# Side-chain edits in a minibinder against a DUF309 protein

The target is a DUF309 domain-containing protein from Alphaproteobacteria. Its binding site spans several helices and loops, mixing aromatic and aliphatic side chains with charged ones.

Target sequence: MHIAIRTRLLPDRALPRYAYLPGKFAHPIRDPAGHSFENGHDPEITSPSDDFVWGADLFNQGYYWEAHEAWELLWQQAGKATPERLFYKALILLAAAGVKLREGKPRPASRHYGRAAAHLRAVQERGGYETGLTLTVEELIKQIDQIPSVTPPRSCEPQVVFSFLVLPSGRL

Starting binder, 65 residues: QTYPEVIARLQRAARRAPYATDLDGAFDELRFLWFQAISLSGNGEEVDEADRVLDEGVAILRRRQ

Predicted complex (target, then binder):
Amino acid sequence: MHIAIRTRLLPDRALPRYAYLPGKFAHPIRDPAGHSFENGHDPEITSPSDDFVWGADLFNQGYYWEAHEAWELLWQQAGKATPERLFYKALILLAAAGVKLREGKPRPASRHYGRAAAHLRAVQERGGYETGLTLTVEELIKQIDQIPSVTPPRSCEPQVVFSFLVLPSGRL
Amino acid sequence: QTYPEVIARLQRAARRAPYATDLDGAFDELRFLWFQAISLSGNGEEVDEADRVLDEGVAILRRRQ
Repeated sequence: MHIAIRTRLLPDRALPRYAYLPGKFAHPIRDPAGHSFENGHDPEITSPSDDFVWGADLFNQGYYWEAHEAWELLWQQAGKATPERLFYKALILLAAAGVKLREGKPRPASRHYGRAAAHLRAVQERGGYETGLTLTVEELIKQIDQIPSVTPPRSCEPQVVFSFLVLPSGRL
Repeated sequence: QTYPEVIARLQRAARRAPYATDLDGAFDELRFLWFQAISLSGNGEEVDEADRVLDEGVAILRRRQ
């Protein structure tokens, strides 16, 4: 399995120079060679006006560490003990699983996407949540449940590791 | 690195937040250590612990801004 061409959600916004993988690339922010090290001097590059869509674009292109960074801001702003906070946490945990799958670590990955599904089930128990995606909470849980339990046999470090897309609804 | 090592570093960074001279750097360090802790966590209790420590540190830094 390798990268199929996936339509960009924000085609005018350049992807980072690399999709971060621990031990393989410079840390994006802490390392002087990192792709976002100097972005603190240009807030327009480091603070997109729509972090939700940017995170989805990054996730769909296999930039999982970068996707969690975008979605973390939304998670921090969400009220504690709300379905919104649980939903963004689930997305962050999926991003963490993506990093682990790219590292070839299926057991840690399965712990993370399992916890993502648990957060989404907690959203259902609280009466649901409008995700802003083409997928409902229930449909997203089904996609997570279908993630193969075995490491892909052909590639050790694929950039894209999930078969599903995170697509903001047309209303965004 | 192990979860106990990273969570201890995250806790230390949060305790130092009232005294940070570079608020943006302190915020970035908390977020870095937090996600590192999430990535190394073995159970939901460790995830919840990391979240609480991040929330405490972030709240302090936001009050100082």

The binder's helix 2 lies against target residues including W65, H68, E72 and I92, while helix 3 meets W75, Q76, R85 and K89. All structures and binding effects here come from computation rather than experiment. Each edit is made on the best design so far, initially the starting binder, and is kept only if predicted binding improves.

## Design 1: S41A

Alanine replaces the binder's loop residue S41, which grazes target R111 and H112. The edit shifts predicted binding unfavorably. No reliable pose emerges, so a role for the lost hydroxyl is only a guess.

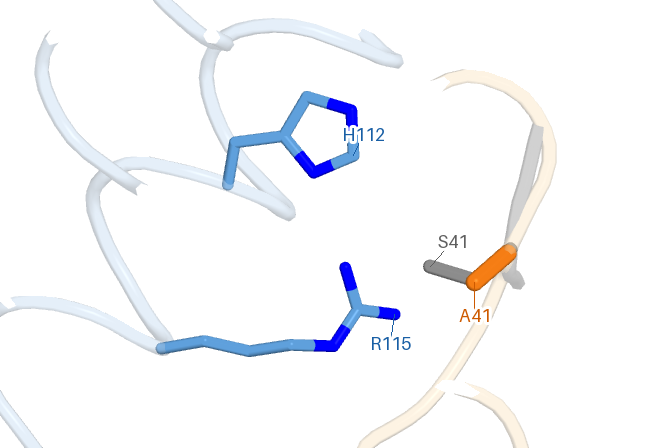
S41A overlaid on the earlier pose, with the old side chain gray, the new one orange, and target H112 and R115 blue. Each close-up shows one of several predicted models, with close polar atoms joined by dashes; the text goes by what most predictions agree on, which may be fewer bonds.

## Design 2: D55A

On binder helix 3, D55 rests against target K80 and forms a salt bridge with R85. D55A is worth a look, because it is predicted to impair binding severely. The binder's placement becomes uncertain, suggesting that the starting design depends on those contacts.

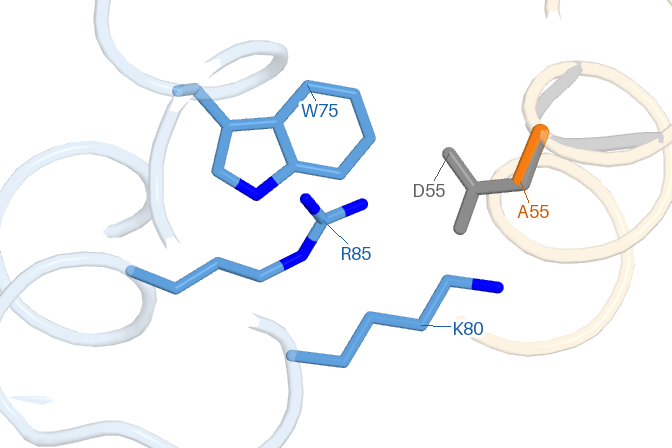
D55A overlaid on the earlier pose, with target W75, K80 and R85.

## Design 3: S41I

S41I puts a branched, nonpolar side chain where the binder's serine brushes target R111 and H112. This form is expected to grip far less tightly. It has no dependable pose, but the loop may tolerate bulk poorly.

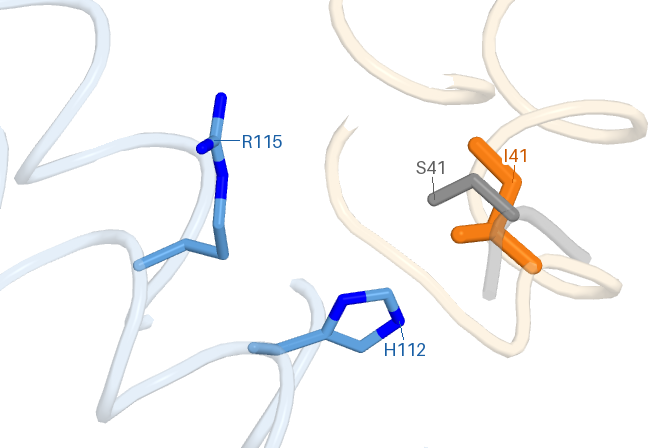
S41I beside target H112 and R115.

## Design 4: D55K

D55K reverses the charge of the binder aspartate beside target K80 and R85. Computed binding shifts sharply for the worse. Repulsion between positive groups is plausible, though there is no trustworthy pose to check.

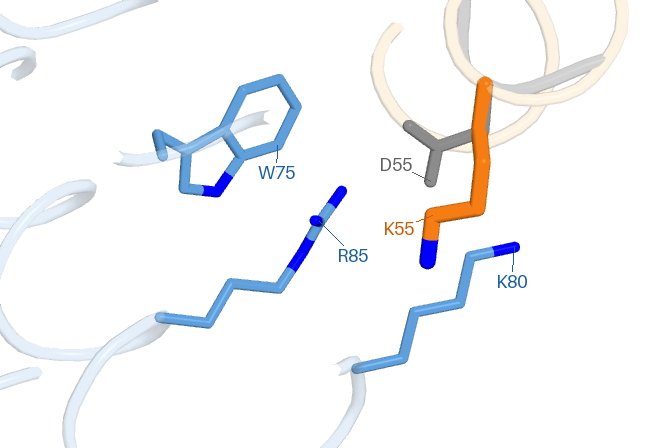
D55K laid onto the earlier pose, near target W75, K80 and R85.

## Design 5: R62H

R62, on binder helix 3, hydrogen-bonds to target Q76. R62H deserves attention because it greatly impairs modelled binding. The pose is unresolved; histidine may be too short to reach the same partner.

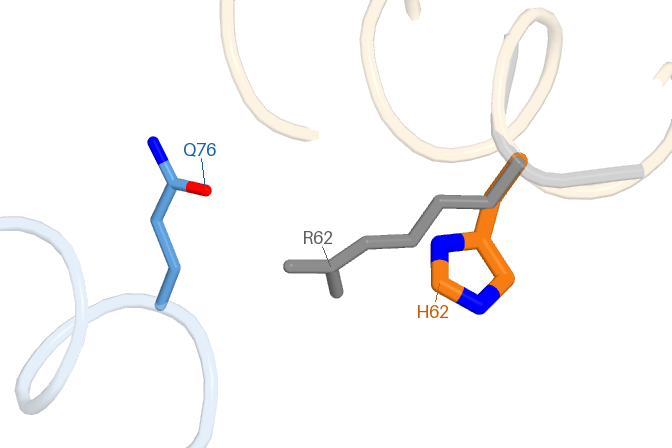
R62H overlaid on the earlier pose, with target Q76.

## Design 6: F35Y

F35Y adds a hydroxyl to a ring on binder helix 2 that nestles among target W65, H68 and A96. The predicted grip is far weaker. No clear pose results, and the pocket probably lacks room or a hydrogen-bond partner for the hydroxyl.

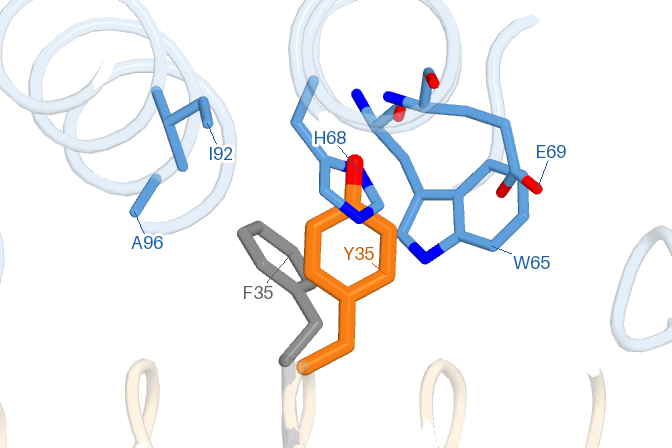
F35Y overlaid on the earlier pose, among target W65, H68, E69, I92 and A96.

## Design 7: R62Y

Tyrosine replaces the binder arginine that reaches target Q76. This shifts predicted binding very unfavorably and leaves the placement unsettled. As with histidine, a rigid ring seems a poor substitute for a long, flexible hydrogen-bond donor.

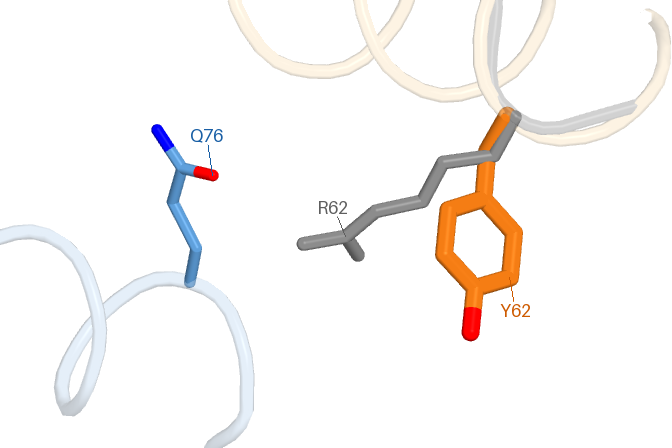
R62Y laid onto the earlier pose, beside target Q76.

## Design 8: D55S

D55S keeps the binder polar beside target K80 and R85 but removes the charge. It is notable for strongly impairing computed binding. Although the pose is uncertain, a small hydroxyl apparently cannot stand in for the salt bridge.

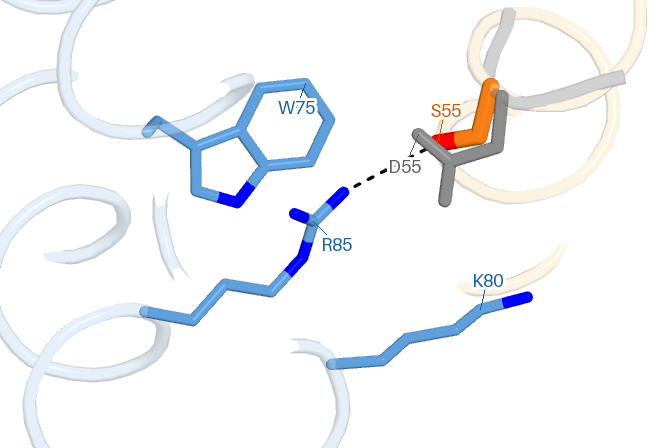
D55S with target W75, K80 and R85.

## Design 9: D55Y

D55Y trades the same binder aspartate, the partner of target R85, for a large aromatic residue. This form is predicted to hold much less tightly. No convincing pose appears, and the ring seems not to repay the loss of aspartate's contacts.

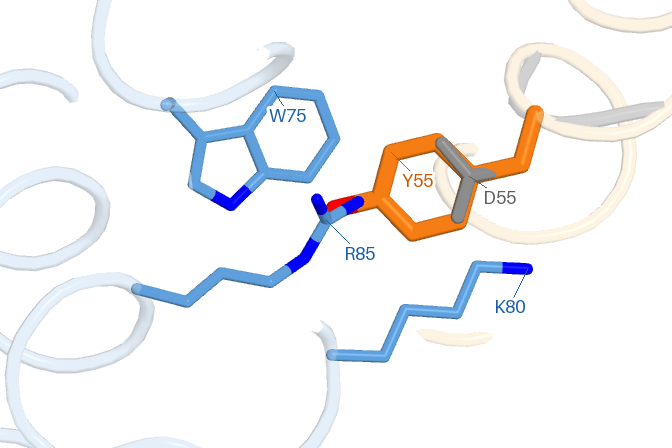
D55Y overlaid on the earlier pose, with target W75, K80 and R85.

## Design 10: I38Y

I38, on binder helix 2, lightly contacts target K89, L93 and H112. Placing tyrosine here moves modelled binding steeply downward. Crowding is a possible cause, but the geometry is too uncertain to show it.

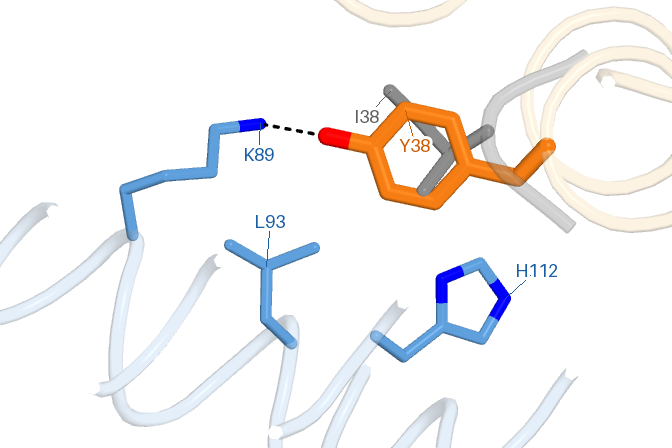
I38Y near target K89, L93 and H112.

## Design 11: D24R

D24, on binder helix 2, has no consistent contact with the target. The charge reversal D24R merits a look, because it greatly improves predicted binding.

The arginine skims target H41, D42 and P43, and binder D28 gains a hydrogen bond to H41. A positive side chain probably suits the neighborhood of acidic D42 better, helping this target loop settle against the helix. D24R is carried forward.

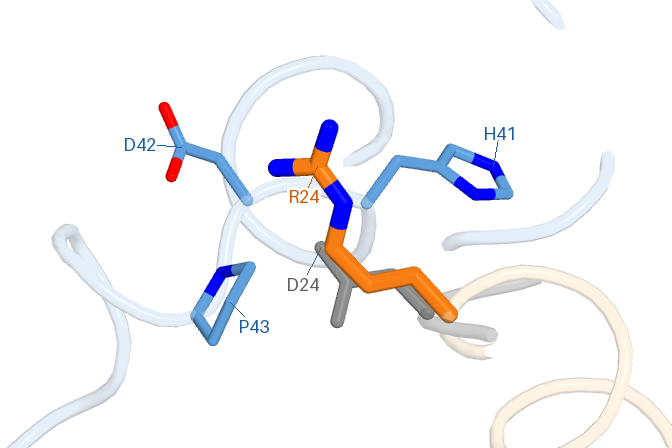
D24R beside target H41, D42 and P43.

## Design 12: I38Y with R24 present

Tyrosine again replaces binder I38, which brushes target K89, L93 and H112. The expected grip is far looser than that of the best design so far.

Y38 lies against target L93 and H112, hydrogen-bonds to K89 and makes a backbone hydrogen bond to H112. Binder R24, W34 and F35 gain contacts with target F37, H68 and V99, respectively. However, binder S39 loses its backbone bond to H112, and binder D55 leaves K80. The ring may fit only by displacing its neighbors, so added contacts need not mean a better interface.

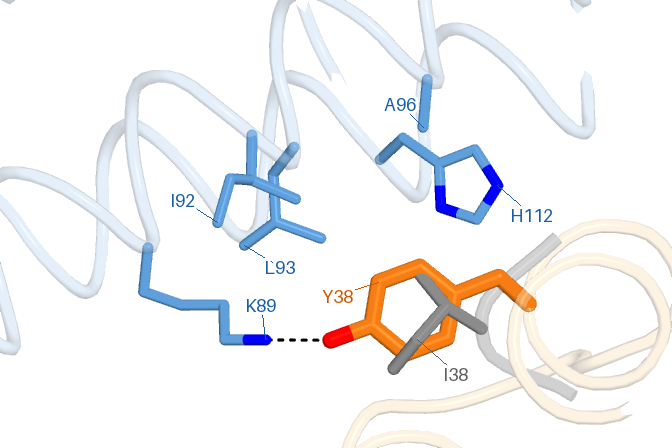
I38Y among target K89, I92, L93, A96 and H112.

## Design 13: S41E

S41E brings a negative charge to the binder loop where serine grazes target R111 and H112. In the best design so far, it shifts predicted binding unfavorably. Glutamate keeps only a faint contact with R111 and forms no salt bridge. Together with alanine and isoleucine, it suggests that this loop prefers a residue both small and polar.

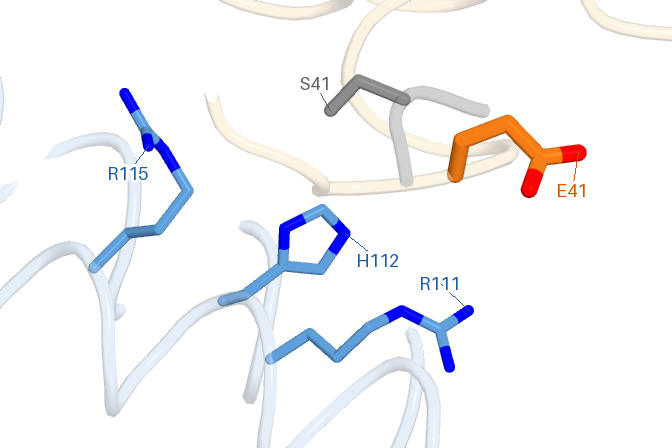
S41E with target R111, H112 and R115.

## Design 14: S39L

S39, on binder helix 2, meets target H112 through a backbone hydrogen bond. S39L is worth examining because it improves computed binding by a wide margin.

Leucine keeps that bond, adds a backbone bond to target K100, and fits against A96, V99 and K100. It likely buries a nonpolar patch that serine leaves uncovered, including the hydrocarbon stem of the lysine. S39L is carried forward alongside D24R.

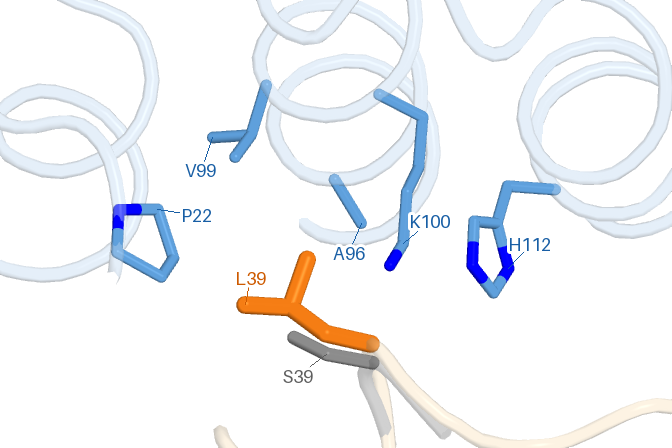
S39L among target P22, A96, V99, K100 and H112.

## Design 15: R31H

R31, on binder helix 2, forms salt bridges with target E69 and E72. The R31H form is predicted to grip less tightly. Histidine touches target H41 and E72 and hydrogen-bonds to E72, while binder D28 gains a bond to the H41 backbone. These contacts apparently do not make up for the lost charge pairing.

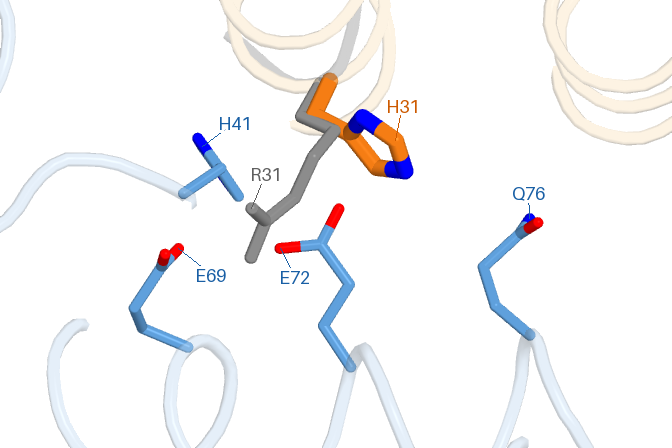
R31H with target H41, E69, E72 and Q76.

## Design 16: F32Y

F32, on binder helix 2, leans on target H27 and R30. F32Y leaves modelled binding about where it was, and is not kept. Tyrosine retains those contacts and also reaches target W65. This position seems to have room for a hydroxyl, unlike binder position 35.

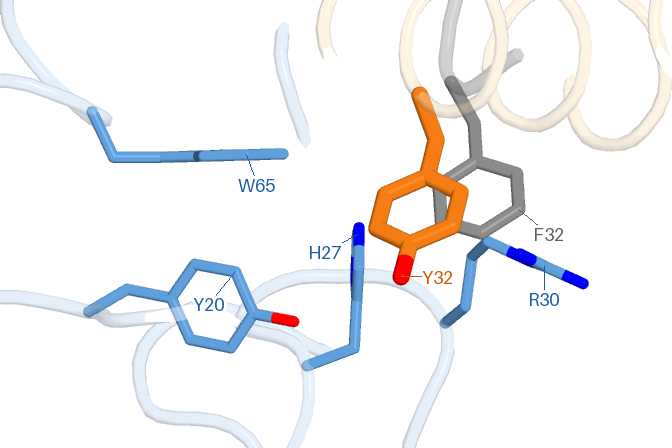
F32Y among target Y20, H27, R30 and W65.

## Design 17: I38F

Binder I38 now sits in light contact with target K89, L93, A96 and H112. I38F is instructive because it badly impairs predicted binding.

The ring presses against target K89, I92, L93 and A96. Binder V58 meets target Q76, but binder R31 loses its salt bridge to E69. Since phenylalanine and tyrosine both fare poorly, aromatic bulk is a likelier problem than the hydroxyl.

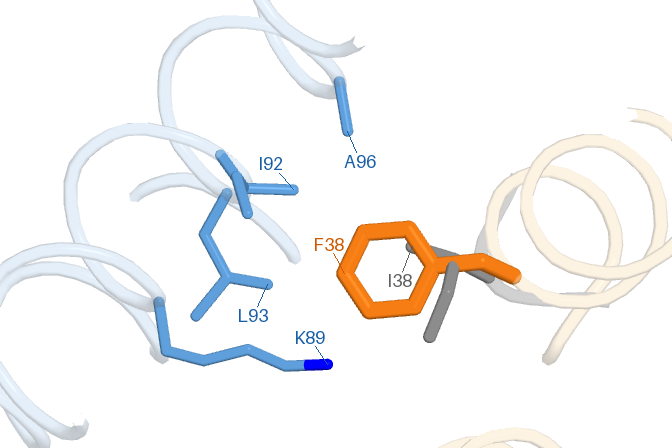
I38F beside target K89, I92, L93 and A96.

## Design 18: D55L

D55L puts an aliphatic side chain on binder helix 3, where aspartate touches target K80 and pairs with R85. This form is expected to grip more tightly, and the edit is kept.

Leucine gives up those partners and rests on target W75. Binder R31 exchanges its salt bridge with E69 for a hydrogen bond to that residue's backbone, and binder F32 leaves target R30 for Y20 and W65. Leucine may match the tryptophan surface better than alanine, serine, lysine or tyrosine. Those edits, however, belong to a binder without R24 and L39, so the background may also matter.

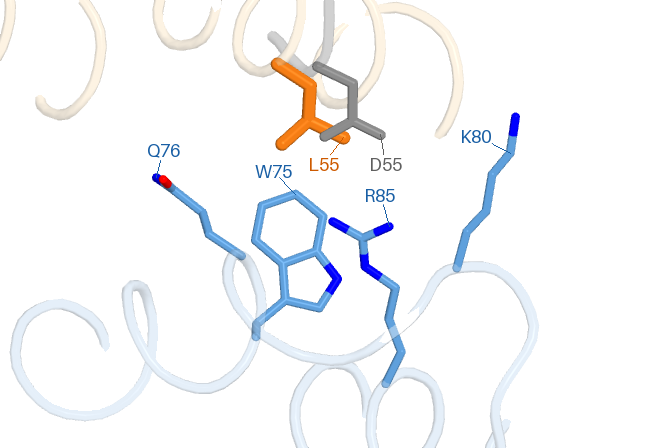
D55L with target W75, Q76, K80 and R85.

## The design with D24R, S39L and D55L

The best design overall combines these edits. Its predicted binding is far better than that of the start, and its interface is modelled with confidence.

Final sequence: QTYPEVIARLQRAARRAPYATDLRGAFDELRFLWFQAILLSGNGEEVDEADRVLLEGVAILRRRQ

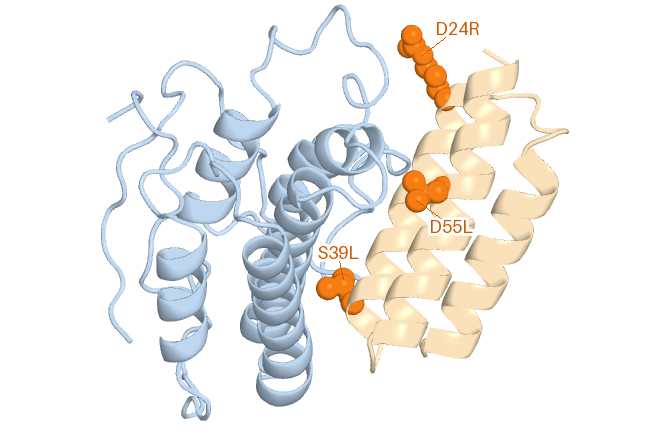
The final complex, with the target pale blue, the binder pale orange, and the side chains from D24R, S39L and D55L as orange spheres.

## What this target wants from a binder

The predictions favor a nonpolar center on binder helix 2: W34 against target W75 and I92, F35 among W65, H68 and A96, and leucine at 39 over A96, V99 and K100. Binder position 32 accepts phenylalanine or tyrosine. On helix 3, L54 and L55 cover target W75, although leucine at 55 is assessed only with R24 and L39 present.

Around this center, they favor binder arginines at 24 by the target's H41 loop, at 31 by E72, and at 62 by Q76. Binder D28 and D51 add polar contacts with target H41 and K89, respectively; like W34 and L54, they are never varied.

The predictions disfavor a hydroxyl on binder F35, aromatic rings at 38 or 62, histidine at 31, and each tested replacement for S41. At 55, they argue against alanine, serine, lysine and tyrosine, at least in the starting binder.